An arginine on one of the target's helices stood out in this site, its positive side chain met by an aspartate and a tyrosine from the antibody. The target was an anti-sigma factor antagonist from unclassified Actinomycetota, possibly a single domain of it, and the binder was an Fv. Every structure and binding effect here was computed, and none was measured.

Target: MVMTLALAVDQTRSPTVLSVGGELDLNTAPELLEALTRLIDAGLRTVIVDLAGVGFCDSSGLSVLVRMRNRLDELGGELTMAGATPIVARVLEVSGLTEVFSIYPSVDEARAALDGPNGLDGPNGPSGLDGSAAGLPDDGRGPGTRLVE

Starting Fv, numbered sequentially along each chain: VH: EVQLQESGPSLVKPSQTLSLTCSVTGDVRKFMFLSWIRKFPGNKLEYMGYIIRIGIAFYHPSLKSRISITRDTSKNQYYLQLNSVTTEDTATYYCASYGQDVWGAGTTVTVSS VL: DIVLTQSPATLSVTPGDSVSLSCRASQSVSGFVHWYQQKSHESPRLLIKYTSELVSGIPSRFSGSGSGTDFTLSINSVETEDFGMYFCQQDYTLGYTFGGGTKLEIK

This is the structural model for those sequences.
Amino acid sequence: MVMTLALAVDQTRSPTVLSVGGELDLNTAPELLEALTRLIDAGLRTVIVDLAGVGFCDSSGLSVLVRMRNRLDELGGELTMAGATPIVARVLEVSGLTEVFSIYPSVDEARAALDGPNGLDGPNGPSGLDGSAAGLPDDGRGPGTRLVE
Amino acid sequence: EVQLQESGPSLVKPSQTLSLTCSVTGDVRKFMFLSWIRKFPGNKLEYMGYIIRIGIAFYHPSLKSRISITRDTSKNQYYLQLNSVTTEDTATYYCASYGQDVWGAGTTVTVSS
Amino acid sequence: DIVLTQSPATLSVTPGDSVSLSCRASQSVSGFVHWYQQKSHESPRLLIKYTSELVSGIPSRFSGSGSGTDFTLSINSVETEDFGMYFCQQDYTLGYTFGGGTKLEIK
Repeated sequence: MVMTLALAVDQTRSPTVLSVGGELDLNTAPELLEALTRLIDAGLRTVIVDLAGVGFCDSSGLSVLVRMRNRLDELGGELTMAGATPIVARVLEVSGLTEVFSIYPSVDEARAALDGPNGLDGPNGPSGLDGSAAGLPDDGRGPGTRLVE
Repeated sequence: EVQLQESGPSLVKPSQTLSLTCSVTGDVRKFMFLSWIRKFPGNKLEYMGYIIRIGIAFYHPSLKSRISITRDTSKNQYYLQLNSVTTEDTATYYCASYGQDVWGAGTTVTVSS
Repeated sequence: DIVLTQSPATLSVTPGDSVSLSCRASQSVSGFVHWYQQKSHESPRLLIKYTSELVSGIPSRFSGSGSGTDFTLSINSVETEDFGMYFCQQDYTLGYTFGGGTKLEIK
């Protein structure tokens, strides 16, 4: 039996918020991939992913987030995360992905950061995944990092 | 725009670790995802995993207990380690850019006693 | 693992024929299917990404279509340089897989 994600899109305010609920694993992560792909195909370039409802995330979920951040970076956009639960926040920290993503405690804080005067210089600066103008920070380039499962 | 080249041993004994290197040259600024793929005798392809430029790797679940993909930023090199090989690991091994359609020429590895 | 079943295993045609190669997934992959060509003694070459997006530099006689579990690579008016192996690949779930391939050969 395959568990499904609870997904809700809020476009009443810019930027669009995609709220995710459930467990992100091999069986459910594709639903997140589809949802983000639909938003990108509809022309959206800045998306907040609200993780407050996510109780578990493994390498399948992380792979989707990494791939979609890279795709948005290539299009000149931004993927921002908000509201990670303690378990998910630890997964992001241990995997080294806190250096990759803009992560805020809540959607409200993410919106405030994106509406500020510094929106042009957001976390997609020199630290992007593909070596574009929004490349990832190059500080402390070390050996490869293993995913937490 | 980038070039990829695999290197490593052509013969490995069972139970040993297979270690391969992918060297990346050319315009590496846009090179982000490095994949390892292998082709078995009989023309079957298997996606093994990938690593992003900052060093985080994602593995095929069937291999994750014995695979390691790493990189050395100073050399523009990426590495594959596959532990505890058997004759079933005999294949041609490719490195490739994911989504950019750049592949190395491949290196054939035989696992035999 | 998502199994990709390609058919036919071998397709024998004359240059100028138009052909369709099938890729069926064991579950929906929502259009996250890509097509590769591999000629003898060469590395694979990406032809089509995301079901139907033709890769830059690939001749327009190649096209892709499909949805859900059923995907097709079409070659309109096969040329002699097109003979070789064709593979579909999915990246819908981590644990990406390839199909078993279709050999396109001269009749």

That arginine, target Arg67, formed a salt bridge with light-chain Asp91 and a hydrogen bond with light-chain Tyr96. Beside it, the heavy chain covered target Leu62, Ser63 and Val66, while the light chain reached target Pro30 through Thr37. Each mutant was made from, and compared with, the best design so far, the incumbent.

Heavy-chain Phe58→Leu was expected to weaken the complex. The CDR-H2 ring had lain across target Leu62, Ser63 and Val66, whereas leucine reached only target Ser60 in a shifted pose. Neighbors picked up some of the contacts, but apparently could not replace a broad, flat side chain.

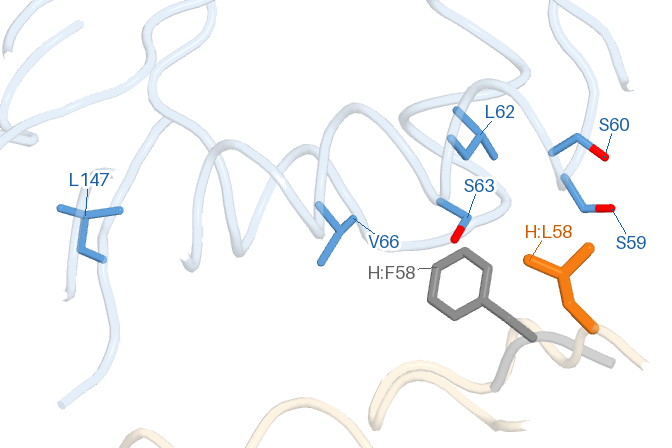
Heavy-chain Phe58→Leu near target Leu62, Ser63 and Val66, with the old side chain gray, the new one orange and target residues blue. The close-ups each come from a single predicted structure, whose polar contacts are dashed; the discussion ignores those that don't recur across predictions.

What light-chain Leu94→Asn did to predicted binding was weaken it. This CDR-L3 leucine had rested against target Ser59 and Ser60, and asparagine left them, only grazing target Leu26. Polar as serines are, the spot seemed to prefer a nonpolar partner.

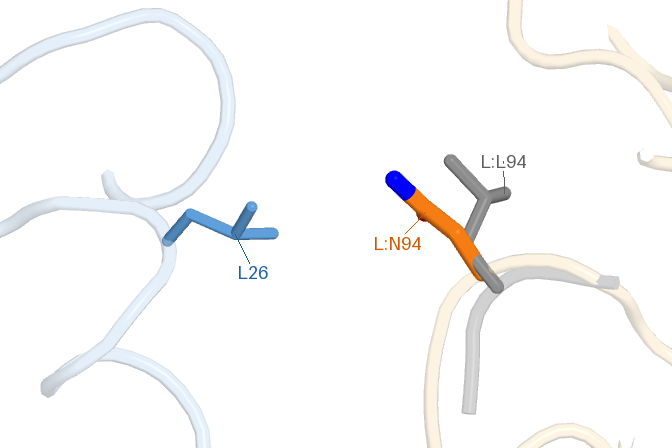
Light-chain Leu94→Asn with target Leu26, the old binder laid onto the new pose.

Between heavy-chain Tyr50→Lys and the incumbent, the incumbent was by far the better predicted binder. The tyrosine had hydrogen-bonded to target Ser63. The mutant could not be placed reliably, so I can only suspect that losing the ring and putting a positive charge near target Arg67 both hurt.

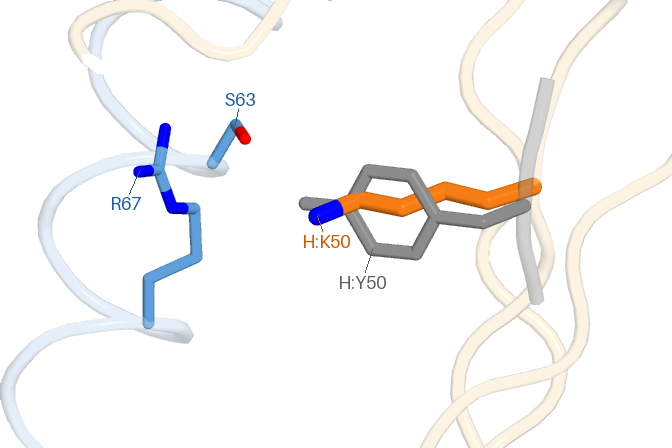
Heavy-chain Tyr50→Lys with target Ser63 and Arg67, the mutant laid onto the earlier pose.

Heavy-chain Phe31→Trp was expected to strengthen the complex, and became the incumbent. The CDR-H1 phenylalanine had made no lasting contact, while the larger indole reached target Arg69 and Val100. That extra surface may have helped, though the pose also moved.

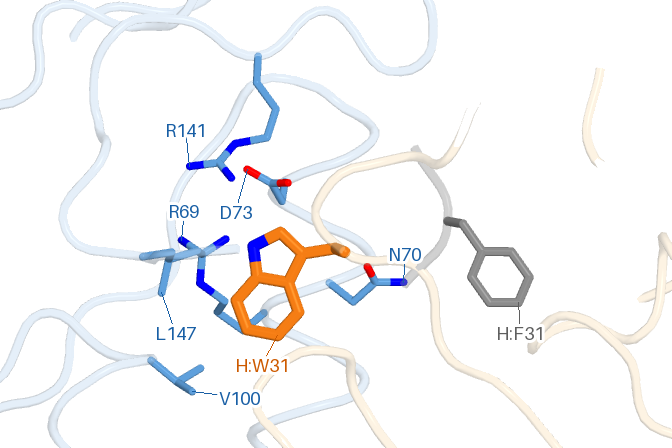
Heavy-chain Phe31→Trp near target Arg69 and Val100, the old binder laid onto the new pose.

Light-chain Gly31→Thr + Thr93→Asn improved predicted binding, and both changes were kept. Position 31 stayed clear of the target. In CDR-L3, Thr93 had only brushed target Leu26 and Pro30, whereas asparagine settled against Leu26. Light-chain Ser30 lost its hydrogen bond to target Glu34. Neither change could be credited alone.

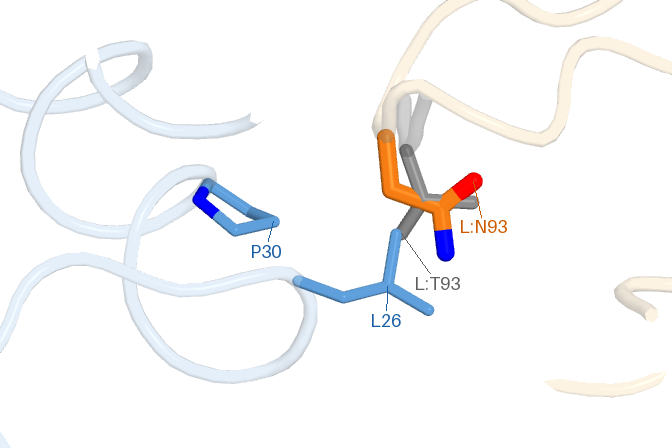
Light-chain Thr93→Asn with target Leu26 and Pro30.

Set against heavy-chain Phe58→Val, the incumbent was much the stronger binder in the model. The ring by now spanned target Ser59, Leu62, Ser63 and Val66, and valine scarcely reached the two serines. Light-chain Asn93 also came away from target Leu26. Valine was presumably too short to fill the space.

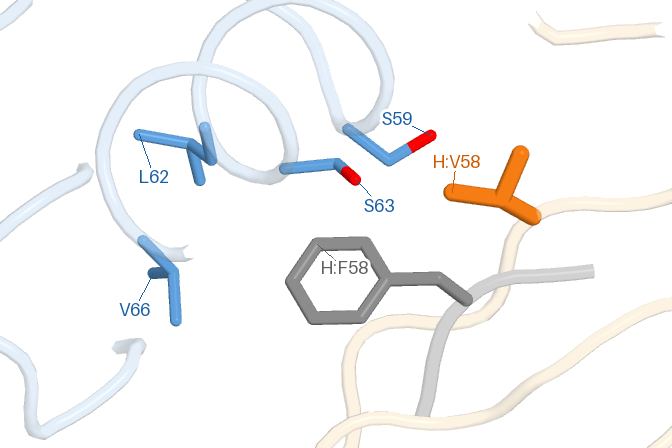
Heavy-chain Phe58→Val with target Ser59, Leu62, Ser63 and Val66.

Heavy-chain Phe33→Leu + light-chain Ser30→Asp was expected to loosen the complex. The CDR-H1 ring had pressed on target Val66, Arg67 and Asn70, while leucine just skimmed Val66 and Asn70. The aspartate gained a salt bridge to target Arg38 but sat close to the like charge of target Glu34. Lost packing, repulsion or both could have been responsible.

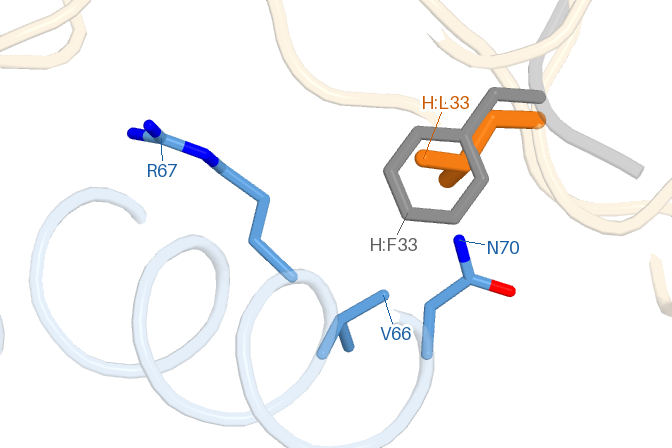
Heavy-chain Phe33→Leu with target Val66, Arg67 and Asn70.

The computed effect of light-chain Tyr92→Leu was weaker binding. This CDR-L3 tyrosine had lain against target Pro30 and Glu34 and hydrogen-bonded to the glutamate. Leucine, with no donor on its side chain, kept only Pro30, which suggested that the hold on Glu34 mattered.

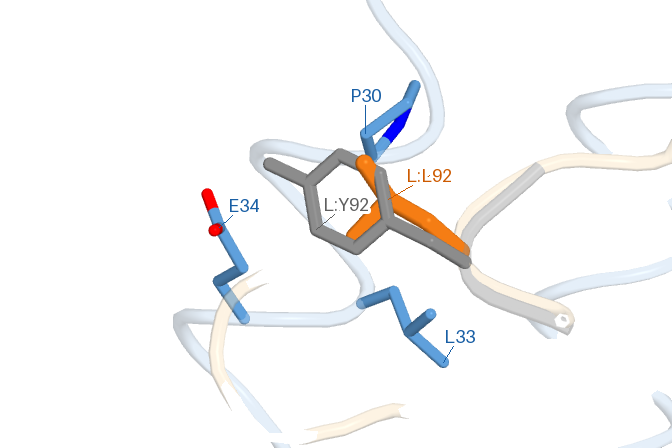
Light-chain Tyr92→Leu with target Pro30, Leu33 and Glu34.

Of heavy-chain Val28→Phe and the incumbent, neither was clearly the better predicted binder, so valine stayed. Neither side chain engaged the target from this part of CDR-H1, and the added bulk probably had nothing to meet.

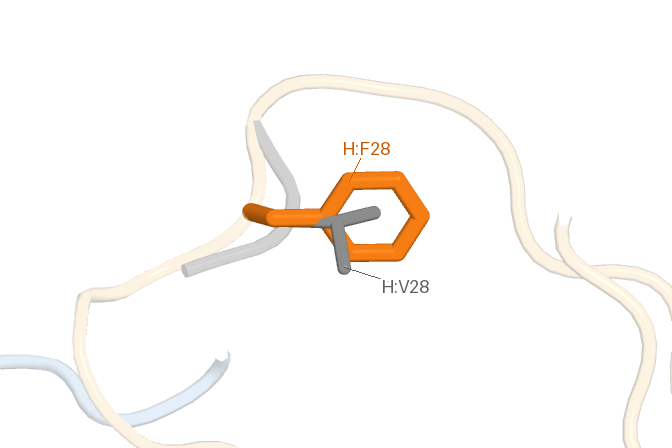
Heavy-chain Val28→Phe, the old binder laid onto the new pose, with no target residue close enough to draw.

Heavy-chain Trp31→Phe, a reversion, was expected to leave the complex about as stable, and tryptophan was retained. Its contacts with target Arg69, Asn70 and Val100 all disappeared at little apparent cost. In this background they seemed dispensable, which tempered my reading of the earlier gain.

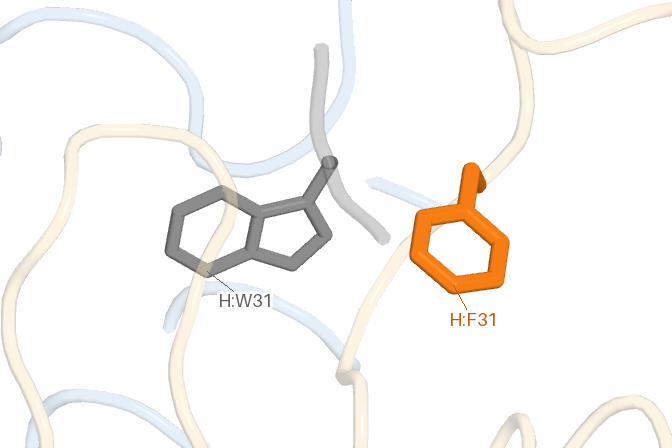
Heavy-chain Trp31→Phe, the old binder laid onto the new pose, with no target residue close enough to draw.

Light-chain Asn93→Val lowered predicted binding. Valine still met target Leu26, but heavy-chain Pro61 lost that leucine and light-chain Leu94 lost target Ser59. Valine branches close to the backbone, as the original threonine did, so it may have seated the loop less well.

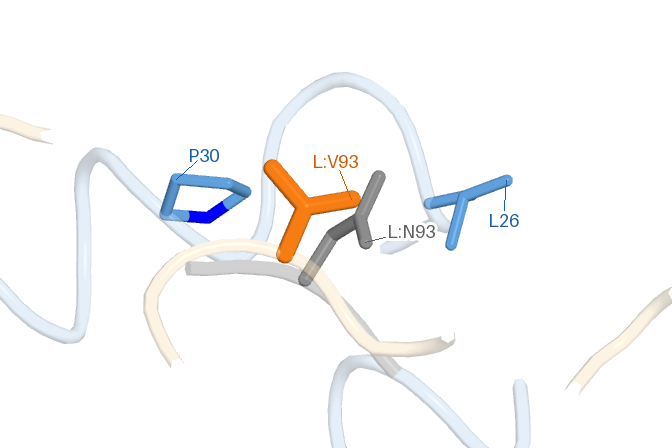
Light-chain Asn93→Val with target Leu26 and Pro30.

Between heavy-chain Phe58→Val + Gly99→Leu and the incumbent, the prediction heavily favored the incumbent. Valine again gave up target Leu62 and Val66, and position 99 in CDR-H3 held no contact before or after. The valine change had been very costly alone, so it could account for this result.

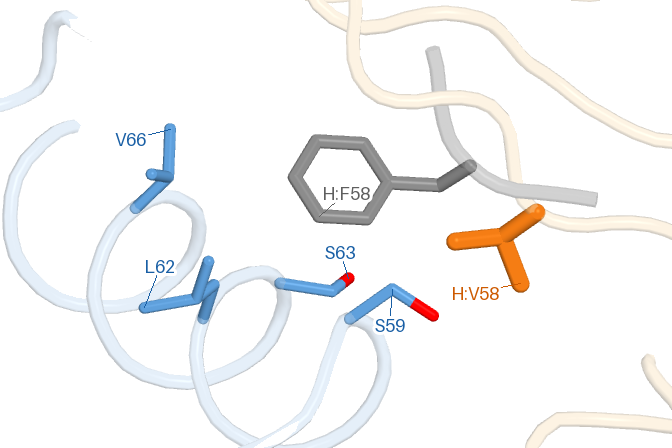
Heavy-chain Phe58→Val with target Ser59, Leu62, Ser63 and Val66.

Heavy-chain Phe58→Leu, now on the current incumbent, was expected to weaken the complex greatly. The Fv took a different pose, with leucine only glancing off target Ser59 and Ser63. The ring appeared to help set the orientation of the whole binder.

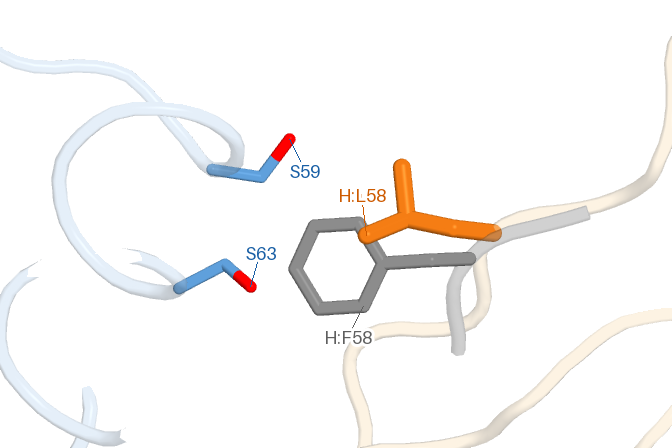
Heavy-chain Phe58→Leu with target Ser59 and Ser63, the old binder laid onto the new pose.

What heavy-chain Gly99→Leu alone did to predicted binding was strengthen it, and this mutant became the incumbent. Like the glycine, leucine had no persistent target contact, but the pose shifted and heavy-chain Trp31 gained packing and a hydrogen bond with target Asp73. The benefit was probably indirect, perhaps from a less flexible CDR-H3.

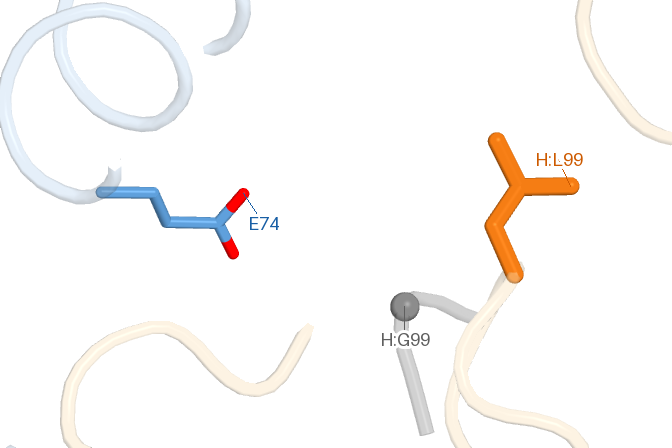
Heavy-chain Gly99→Leu with target Glu74.

Heavy-chain Arg29→Lys and the incumbent came out about even as predicted binders, and arginine stayed. Neither CDR-H1 side chain held on to the target. Heavy-chain Trp31 lost its hydrogen bond to target Asp73, so that bond alone was unlikely to be worth much.

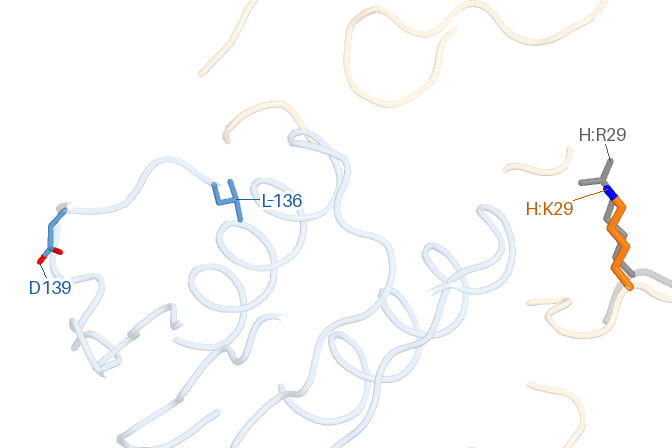
Heavy-chain Arg29→Lys with target Leu136 and Asp139.

Light-chain Gly95→Ala was expected to leave the complex essentially unchanged, and was not adopted. Both residues lay just within reach of target Leu26, so CDR-L3 seemed to have room for a methyl group but little use for it.

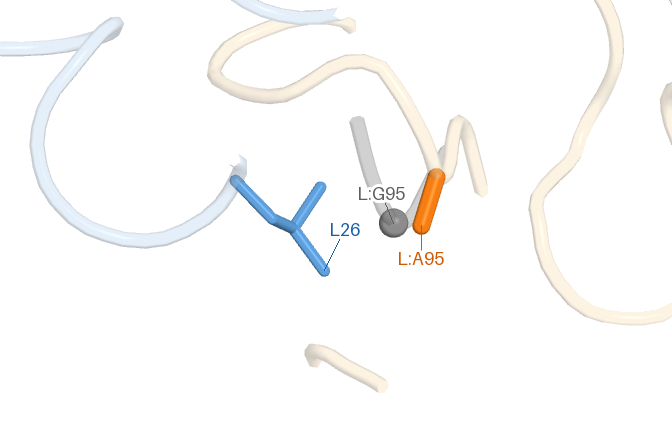
Light-chain Gly95→Ala with target Leu26.

Light-chain Phe32→Leu reduced computed binding. Leucine kept this CDR-L1 position's contacts with target Leu33 and Thr37, but the pose moved, separating heavy-chain Trp31 from target Asp73 and heavy-chain Ile56 from target Gly96. New polar contacts elsewhere did not compensate. The local contacts did not explain the loss, though the ring may have braced the pose.

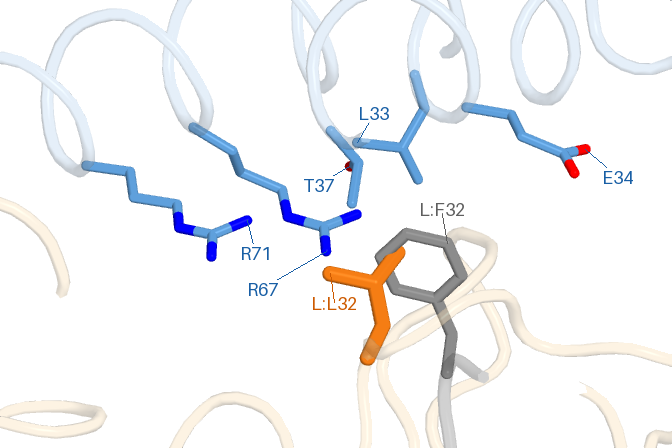
Light-chain Phe32→Leu with target Leu33, Thr37 and Arg67.

The best design carried heavy-chain Phe31→Trp + Gly99→Leu and light-chain Gly31→Thr + Thr93→Asn. It was predicted to bind far better than the starting Fv, with a confidently modelled interface.

Final Fv: VH: EVQLQESGPSLVKPSQTLSLTCSVTGDVRKWMFLSWIRKFPGNKLEYMGYIIRIGIAFYHPSLKSRISITRDTSKNQYYLQLNSVTTEDTATYYCASYLQDVWGAGTTVTVSS VL: DIVLTQSPATLSVTPGDSVSLSCRASQSVSTFVHWYQQKSHESPRLLIKYTSELVSGIPSRFSGSGSGTDFTLSINSVETEDFGMYFCQQDYNLGYTFGGGTKLEIK

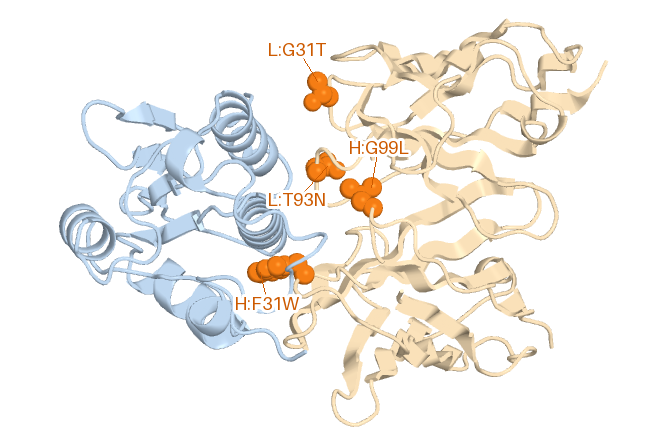
The final complex, with the target pale blue, the binder pale orange and side chains that differ from the start as orange spheres.

The predictions favored aromatic side chains against this target's helices. The clearest cases were heavy-chain Phe58 across target Ser59, Leu62, Ser63 and Val66, and heavy-chain Tyr50 hydrogen-bonded to target Ser63. On the light-chain side they favored Tyr92 at target Pro30 and Glu34, Phe32 at target Leu33 and Thr37, nonpolar Leu94 at target Ser59 and Ser60, and Asn93 over valine at target Leu26. Leucine beat glycine at heavy-chain 99, while the case for heavy-chain Trp31 was mixed.

Light-chain Asp91 still paired with target Arg67, and heavy-chain Ile52, Ile54 and Ile56 covered target Val66, Val100 and Ser95 through Leu97, though none of these was varied. The predictions argued against trading the central rings for smaller aliphatic side chains and against lysine at heavy-chain 50. More tentatively, since the two changes came together, they favored keeping heavy-chain Phe33 and avoiding an acid beside target Glu34.